# A nanobody against the helix and strand surface of uL30

A histidine supplies the only aromatic ring in this site on large ribosomal subunit protein uL30 from Chloroflexota. It belongs to a helical patch of small hydrophobic and basic residues, beside strands carrying valines, glutamates and a lysine.

Target sequence: MSSNKPETEHEVPAMDGINGPRLRVTLVKSPTKFNERQKRTVRALGLRHMHQTVEHVDGPVARGMVAKVAHLVEVEEVK

Starting nanobody: DVQLQASGGGSVQAGGSLRLSCVASQNIFRFYAMGWYRQVPGSQRERVALISNDGIDYAGSVEGRFTISRDNAKNSIYLQMNNLKPEDSAVYYCRALGPGIYWGQGTQVTVSS

A model of the two together, with the target as the first chain:
Amino acid sequence: MSSNKPETEHEVPAMDGINGPRLRVTLVKSPTKFNERQKRTVRALGLRHMHQTVEHVDGPVARGMVAKVAHLVEVEEVK
Amino acid sequence: DVQLQASGGGSVQAGGSLRLSCVASQNIFRFYAMGWYRQVPGSQRERVALISNDGIDYAGSVEGRFTISRDNAKNSIYLQMNNLKPEDSAVYYCRALGPGIYWGQGTQVTVSS
């Protein structure tokens, strides 16, 4: 009754998503003085503290969020 | 794809001024933030200024001396650099950030004391 290895682990497909291109986003300006929409976008990016850095999968959603708060964050592409 | 062409670099004495230009190959201001970065050999690129529909930002080291602006009719942004200092010497790059991320080629700025 060996474990379920028959899926031959299905492991392969899941790994590609993890290693795709990413955006590294750093909060470099305080959002305190800005409108509520911009503050929500900063939090949606996962940025809660000054100088915090997060990574996101590089895609249309992440790029759209970053563009709306580009004046508050620094963005680096990671391959 | 968006192509960016930066120009306007050169050599000036400290206290002088230069105006950098960056022309985009198409109208991108609706969806893109645009900015200027600079790099000294051996260091990472640093953001100098950024302009978007949602805001403008400057690095603290250039605030009050540099002004970013844009001209929608010419698909261009500009960096007016006044009261230049030797530490402003670098290669300056234009960047567009939005649905795509694009860099222009560098333009050298050299400030002599």

Numbering is sequential along each chain, rather than by an antibody scheme. All structures and binding effects here were computed, so however plausible, they remain unmeasured predictions. Each step changed the nanobody and was compared with the parent, the best design up to then.

## The CDR2 and CDR3 contacts

Step 1 combined p.Ile56Lys + p.Ile101Leu. Ile56, in CDR2, grazed the target's His71, while Ile101, in CDR3, lay against its Arg63 and Glu77. The pair underperformed in silico. No reliable binding pose emerged, and either the added charge or the altered branching could have been responsible.

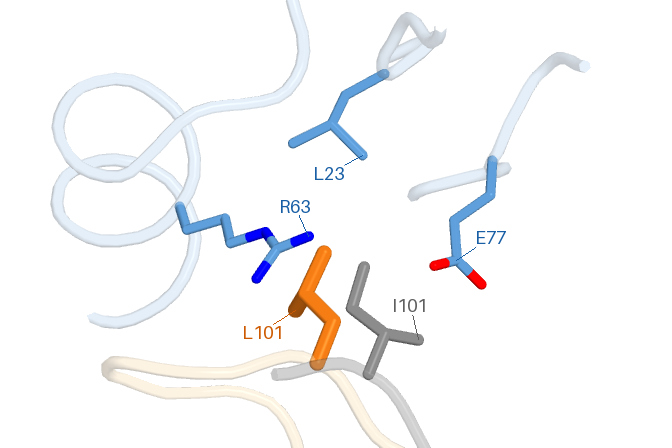
The p.Ile101Leu change near target Leu23, Arg63 and Glu77, with the old side chain gray, the new one orange and target residues blue. The close-ups each come from a single predicted structure, whose polar contacts are dashed; a bond that most other predictions lack is treated as absent in the text.

Step 2 made p.Tyr58Arg in CDR2, where the tyrosine's backbone hydrogen-bonded to target Lys29. This variant outperformed the parent in silico and replaced it. Arg58 only brushed Lys29, so the contacts did not explain the gain.

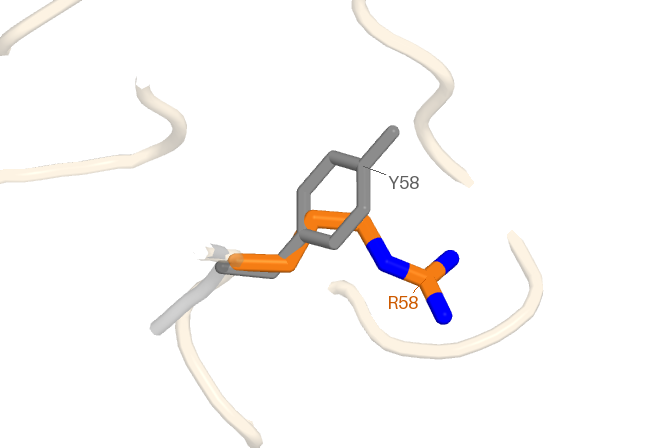
The p.Tyr58Arg change, with no target residue near enough to be drawn.

In step 3, p.Leu50Ala + p.Gly98Phe altered a CDR2 leucine resting on target Ala70 and His71, and a CDR3 glycine skimming Arg63 and Ala67. In silico, the result underperformed by a wide margin. Its placement was uncertain; lost hydrophobic cover, crowding at the helix, or both may have contributed.

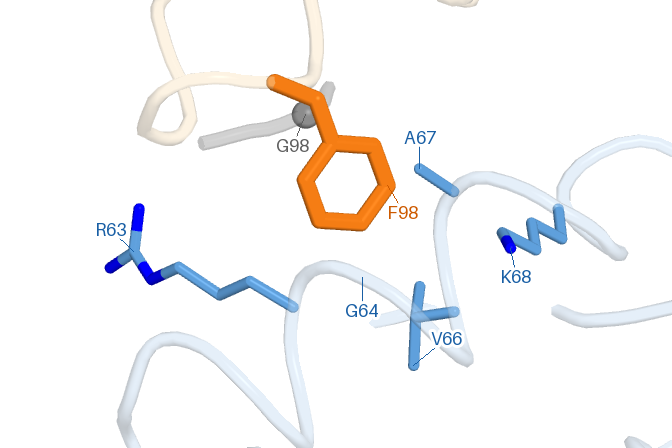
The p.Gly98Phe change overlaid on the parent's pose, near target Arg63, Val66 and Ala67.

Step 4 introduced p.Asp57Gln. This CDR2 aspartate lay against target Lys29 and His71 and formed a salt bridge with the lysine. The variant greatly underperformed in silico and had no dependable pose. Glutamine is longer and neutral, so losing the charge pair was a likely cause.

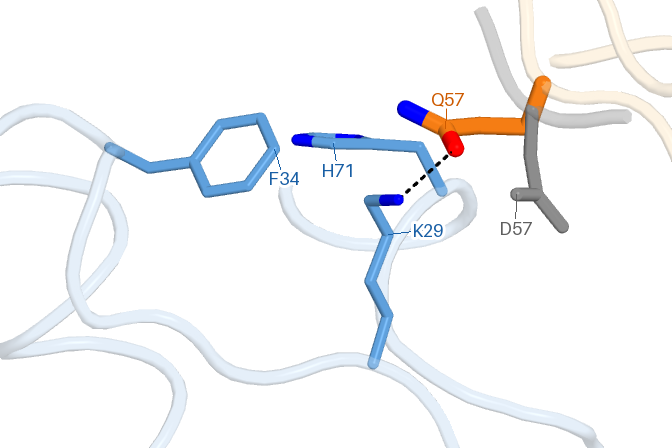
The p.Asp57Gln change beside target Lys29, Phe34 and His71.

Step 5 brought p.Leu97Tyr + p.Gly98Phe into CDR3, where Leu97 rested on target Val75 and Gly98 lightly met Arg63 and Ala67. The design underperformed badly in silico. Tyr97 kept the Val75 contact and Phe98 lay against Arg63, Val66 and Ala67, but framework Arg47 lost its hydrogen bond to the target's Ala70 backbone. The rings may have nudged the nanobody out of position.

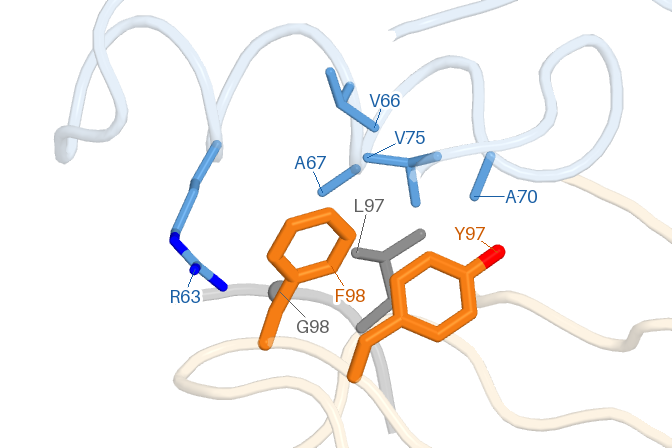
The p.Leu97Tyr + p.Gly98Phe changes among target Arg63, Val66, Ala67 and Val75.

Step 6 paired p.Gly55Thr + p.Ile101Trp, at a CDR2 glycine just reaching target His71 and the isoleucine against Arg63 and Glu77. Together they underperformed in silico. Thr55 met His71, Trp101 spread over Leu23, Arg63, Val66, Val75 and Glu77, and the nanobody's Tyr32 reached Ala67 and Ala70. However, Leu50 left His71 and Pro99 lost its backbone hydrogen bond to Arg63, suggesting that new contacts came at the expense of existing ones.

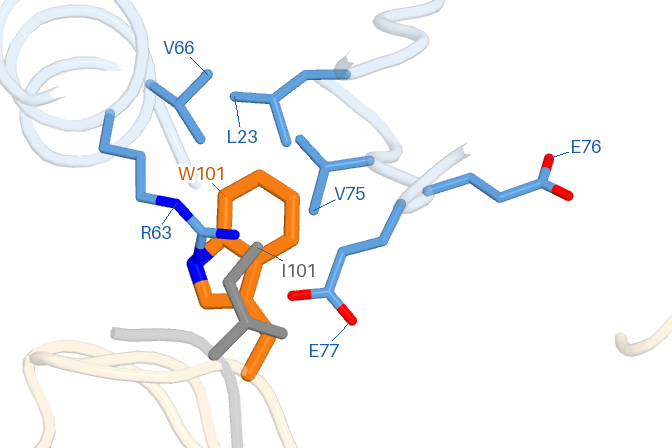
The p.Ile101Trp change among target Leu23, Arg63, Val66, Val75 and Glu77.

Step 7 tested p.Gly100Asn at a CDR3 position that grazed target Arg63. It underperformed the parent in silico. Asparagine made the same faint contact, perhaps adding a polar group without finding it a partner.

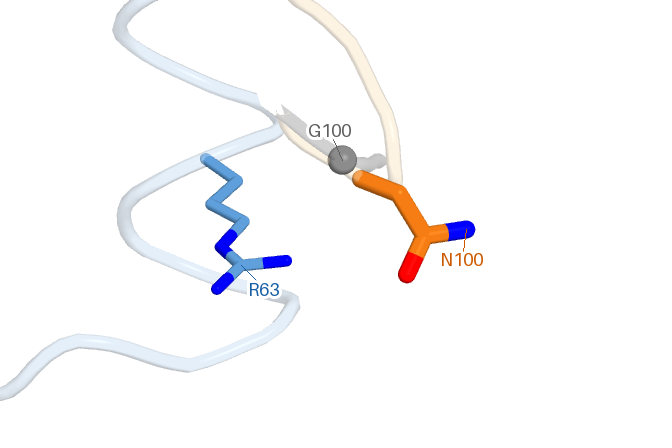
The p.Gly100Asn change near target Arg63.

Step 8 joined p.Asp54Arg + p.Arg95Gln. Asp54, in CDR2, sat loosely by target Gln38, Ala67, Lys68 and His71; Arg95, in CDR3, hydrogen-bonded to the Val75 backbone. This combination heavily underperformed in silico, without a credible pose. Arg54 might have repelled Lys68, while Gln95 might have been too short to keep the bond.

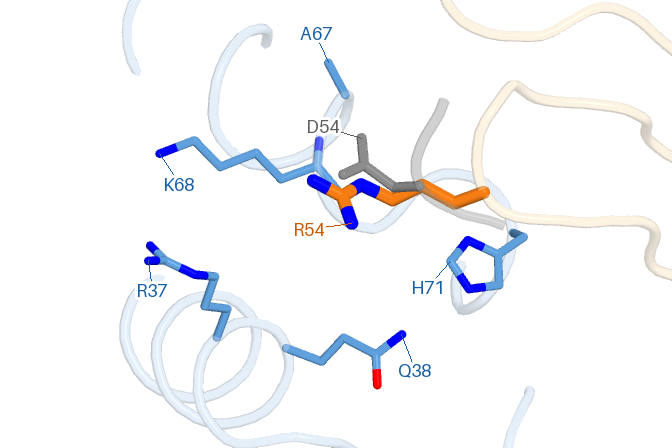
The p.Asp54Arg change near target Gln38, Ala67, Lys68 and His71.

In step 9, p.Arg95Tyr + p.Gly100Trp replaced that same arginine and the glycine bordering target Arg63. The variant fell far short, underperforming in silico. The complex could not be modelled reliably, and the loss of Arg95's hydrogen bond could not be separated from tryptophan's bulk.

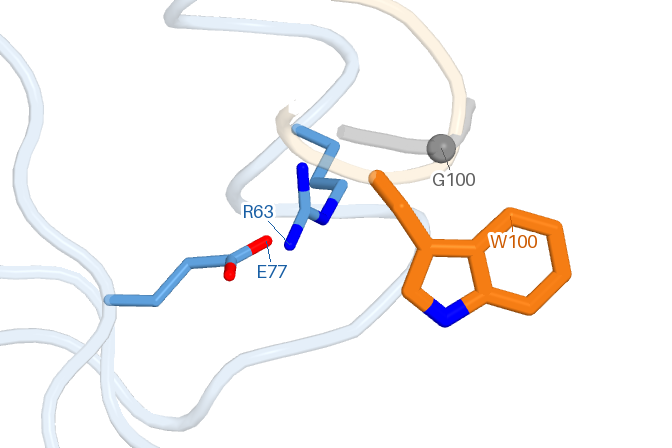
The p.Gly100Trp change beside target Arg63 and Glu77.

## Loop residues along the helix

Step 10 made p.Gly55Arg, at the glycine skirting target His71. It underperformed severely in silico and left the pose unresolved. Considering the earlier threonine as well, this position may have lacked room or needed glycine's backbone freedom.

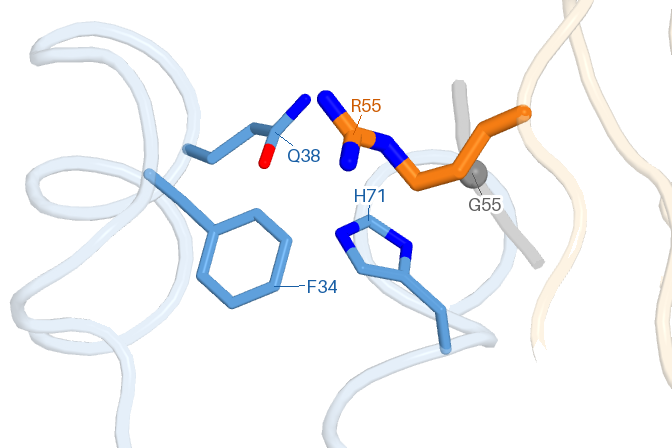
The p.Gly55Arg change near target Phe34, Gln38 and His71.

Step 11 tried p.Gly98His, where glycine passed close to target Arg63 and Ala67. In silico it greatly underperformed the parent. His98 held no lasting contact, the nanobody's Tyr32 reached Ala67, and Ile101 shifted from Arg63 to Val75. As with phenylalanine, a ring here probably disturbed the loop's fit.

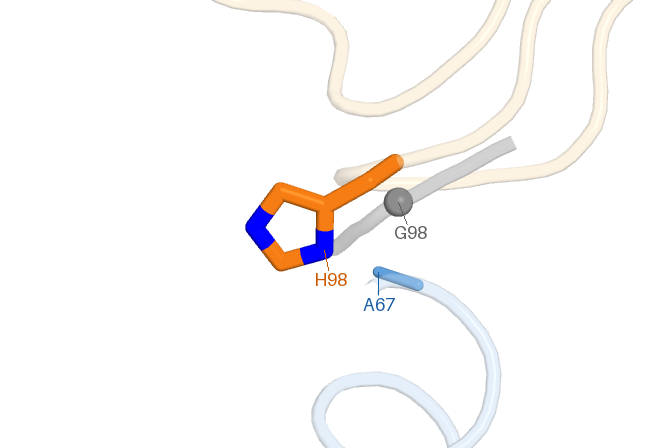
The p.Gly98His change near target Ala67.

Step 12 combined p.Asp54Tyr + p.Pro99Ser. Asp54 had only glancing contacts around target Ala67 and Lys68, while Pro99's backbone hydrogen-bonded to Arg63. The pair outperformed the parent in silico and was carried forward. Tyr54 settled against Ala67 and Lys68, and the nanobody's Tyr32 covered Val66, Ala67 and Ala70, although Ser99 merely brushed Arg63 and Ile101 left it. Better aromatic cover of the helix plausibly outweighed those losses.

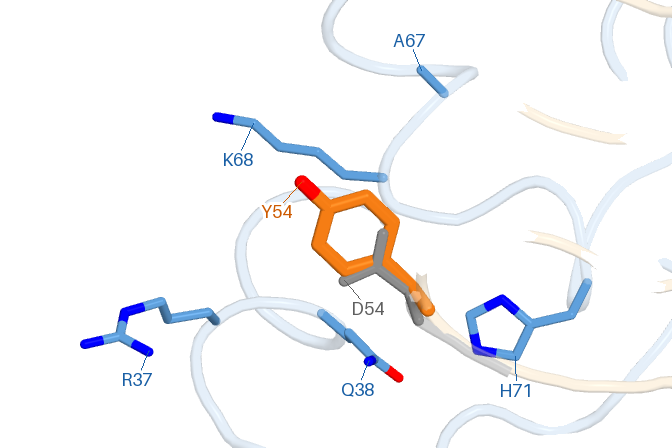
The p.Asp54Tyr change near target Gln38, Ala67, Lys68 and His71.

## The acidic strand and its neighbours

Step 13 applied p.Arg95Thr + p.Ile101Lys. Arg95 formed a salt bridge with target Glu74 besides its Val75 hydrogen bond; Ile101 lay along Val75, Glu76 and Glu77, its backbone bonded to Glu77. The design underperformed sharply in silico. No trustworthy pose remained, possibly because both residues holding this strand were replaced at once.

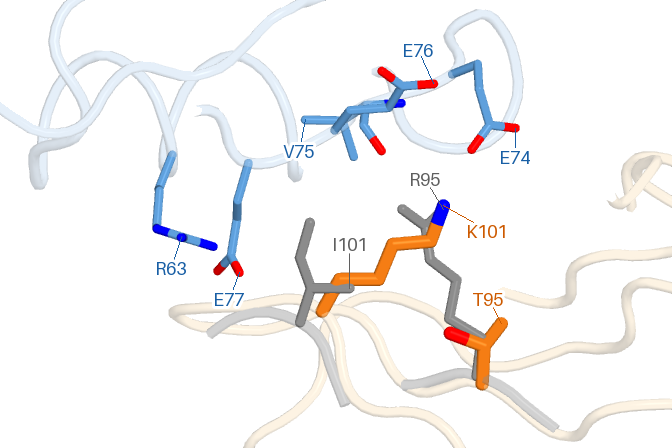
The p.Arg95Thr + p.Ile101Lys changes overlaid on the parent's pose, along target Glu74 to Glu77.

Step 14 brought p.Tyr32Phe + p.Gly100Arg. Tyr32, in CDR1, covered target Val66, Ala67 and Ala70, and Gly100 lightly met Arg63 and Glu77. Outperforming in silico, this design became the parent. Phe32 kept the same contacts, Arg100 formed a salt bridge with Glu77 despite the nearby positive charge of Arg63, and the backbones of Gly98 and Ser99 hydrogen-bonded to Arg63. Either shedding a hydroxyl on a nonpolar patch or better seating of CDR3 could have helped.

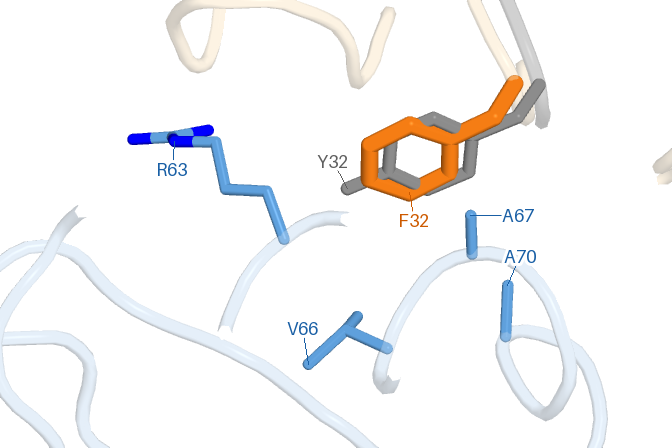
The p.Tyr32Phe change by target Arg63, Val66, Ala67 and Ala70.

## Around Lys29, Arg63 and the helix face

Step 15 made p.Asp57Trp, replacing the aspartate that paired with target Lys29 and touched His71. The variant underperformed drastically in silico, with no settled pose. Like glutamine, tryptophan was larger and uncharged, again suggesting a need for a compact acid.

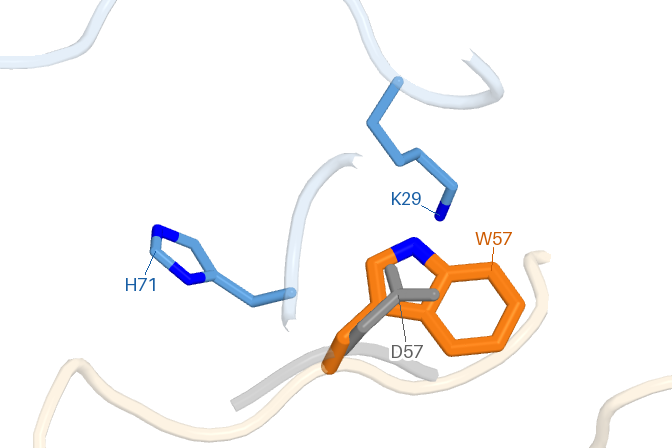
The p.Asp57Trp change overlaid on the parent's pose, beside target Lys29 and His71.

In step 16, p.Arg100Lys exchanged the arginine that bridged to target Glu77 near Arg63. The two designs performed about equally in silico, and the parent stayed. Lys100 only grazed both residues, so that salt bridge appeared dispensable.

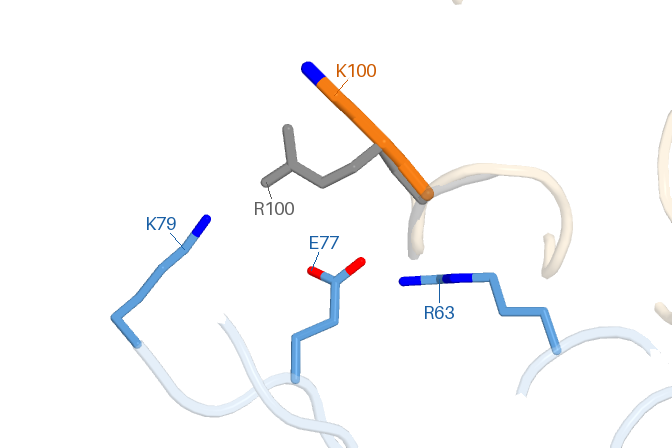
The p.Arg100Lys change near target Arg63, Glu77 and Lys79.

Step 17 was the reversion p.Ser99Pro, at a serine whose backbone hydrogen-bonded to target Arg63. It roughly matched the parent in silico and was not kept. Proline made the same bond, which needed no particular side chain. This pointed to Tyr54 as the likelier source of step 12's gain.

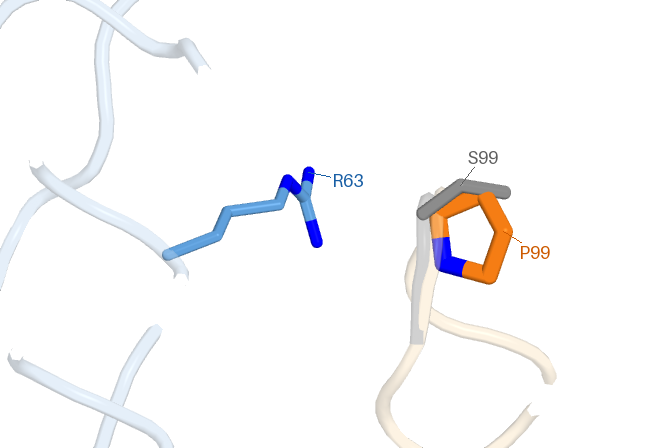
The p.Ser99Pro change beside target Arg63.

Step 18 combined p.Phe32Ile + p.Arg95Ile, replacing the ring over target Val66, Ala67 and Ala70 and the arginine holding Glu74 and Val75. In silico, the pair underperformed by a large margin and gave no reliable pose. Isoleucine could not reproduce the arginine's polar bonds, though losing the ring may also have mattered.

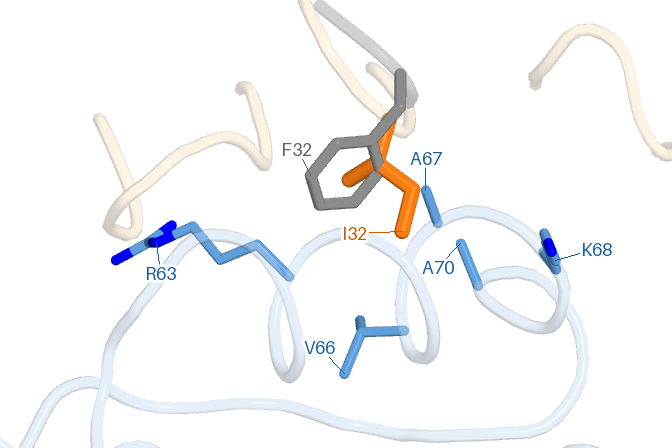
The p.Phe32Ile change overlaid on the parent's pose, near target Val66, Ala67 and Ala70.

## The whole interface

The best design came from step 14 and carried p.Tyr32Phe + p.Asp54Tyr + p.Tyr58Arg + p.Pro99Ser + p.Gly100Arg. It far outperformed the start in silico, with a confidently predicted interface.

Final nanobody: DVQLQASGGGSVQAGGSLRLSCVASQNIFRFFAMGWYRQVPGSQRERVALISNYGIDRAGSVEGRFTISRDNAKNSIYLQMNNLKPEDSAVYYCRALGSRIYWGQGTQVTVSS

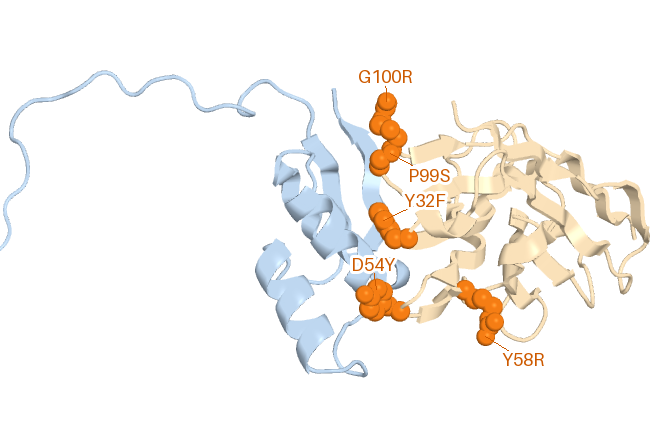
The final complex, with the target pale blue, the nanobody pale orange and side chains that differ from the start as orange spheres.

The predictions favored hydrophobic cover on the target's helix: nanobody Phe32 over Val66, Ala67 and Ala70, Leu50 against Ala70 and His71, and Tyr54 along Ala67 and Lys68. Target Lys29 was best served by the compact acid Asp57, with Arg58 alongside, bonding through its backbone in the final model.

On the acidic strand, the models favored polar partners for target Glu74 in nanobody Tyr37, Arg47 and Arg95, with the arginines also bonding to the strand's backbone and Ile101 lying along Val75 to Glu77. Position 99 accepted serine or proline, and position 100 arginine or lysine.

The predictions argued against replacing Asp57, putting arginine in place of Gly55, or putting rings in place of Gly98. Every design lacking Arg95 or Ile101 also underperformed, although each carried a second change. Bulk that added contacts while displacing established ones was not favored.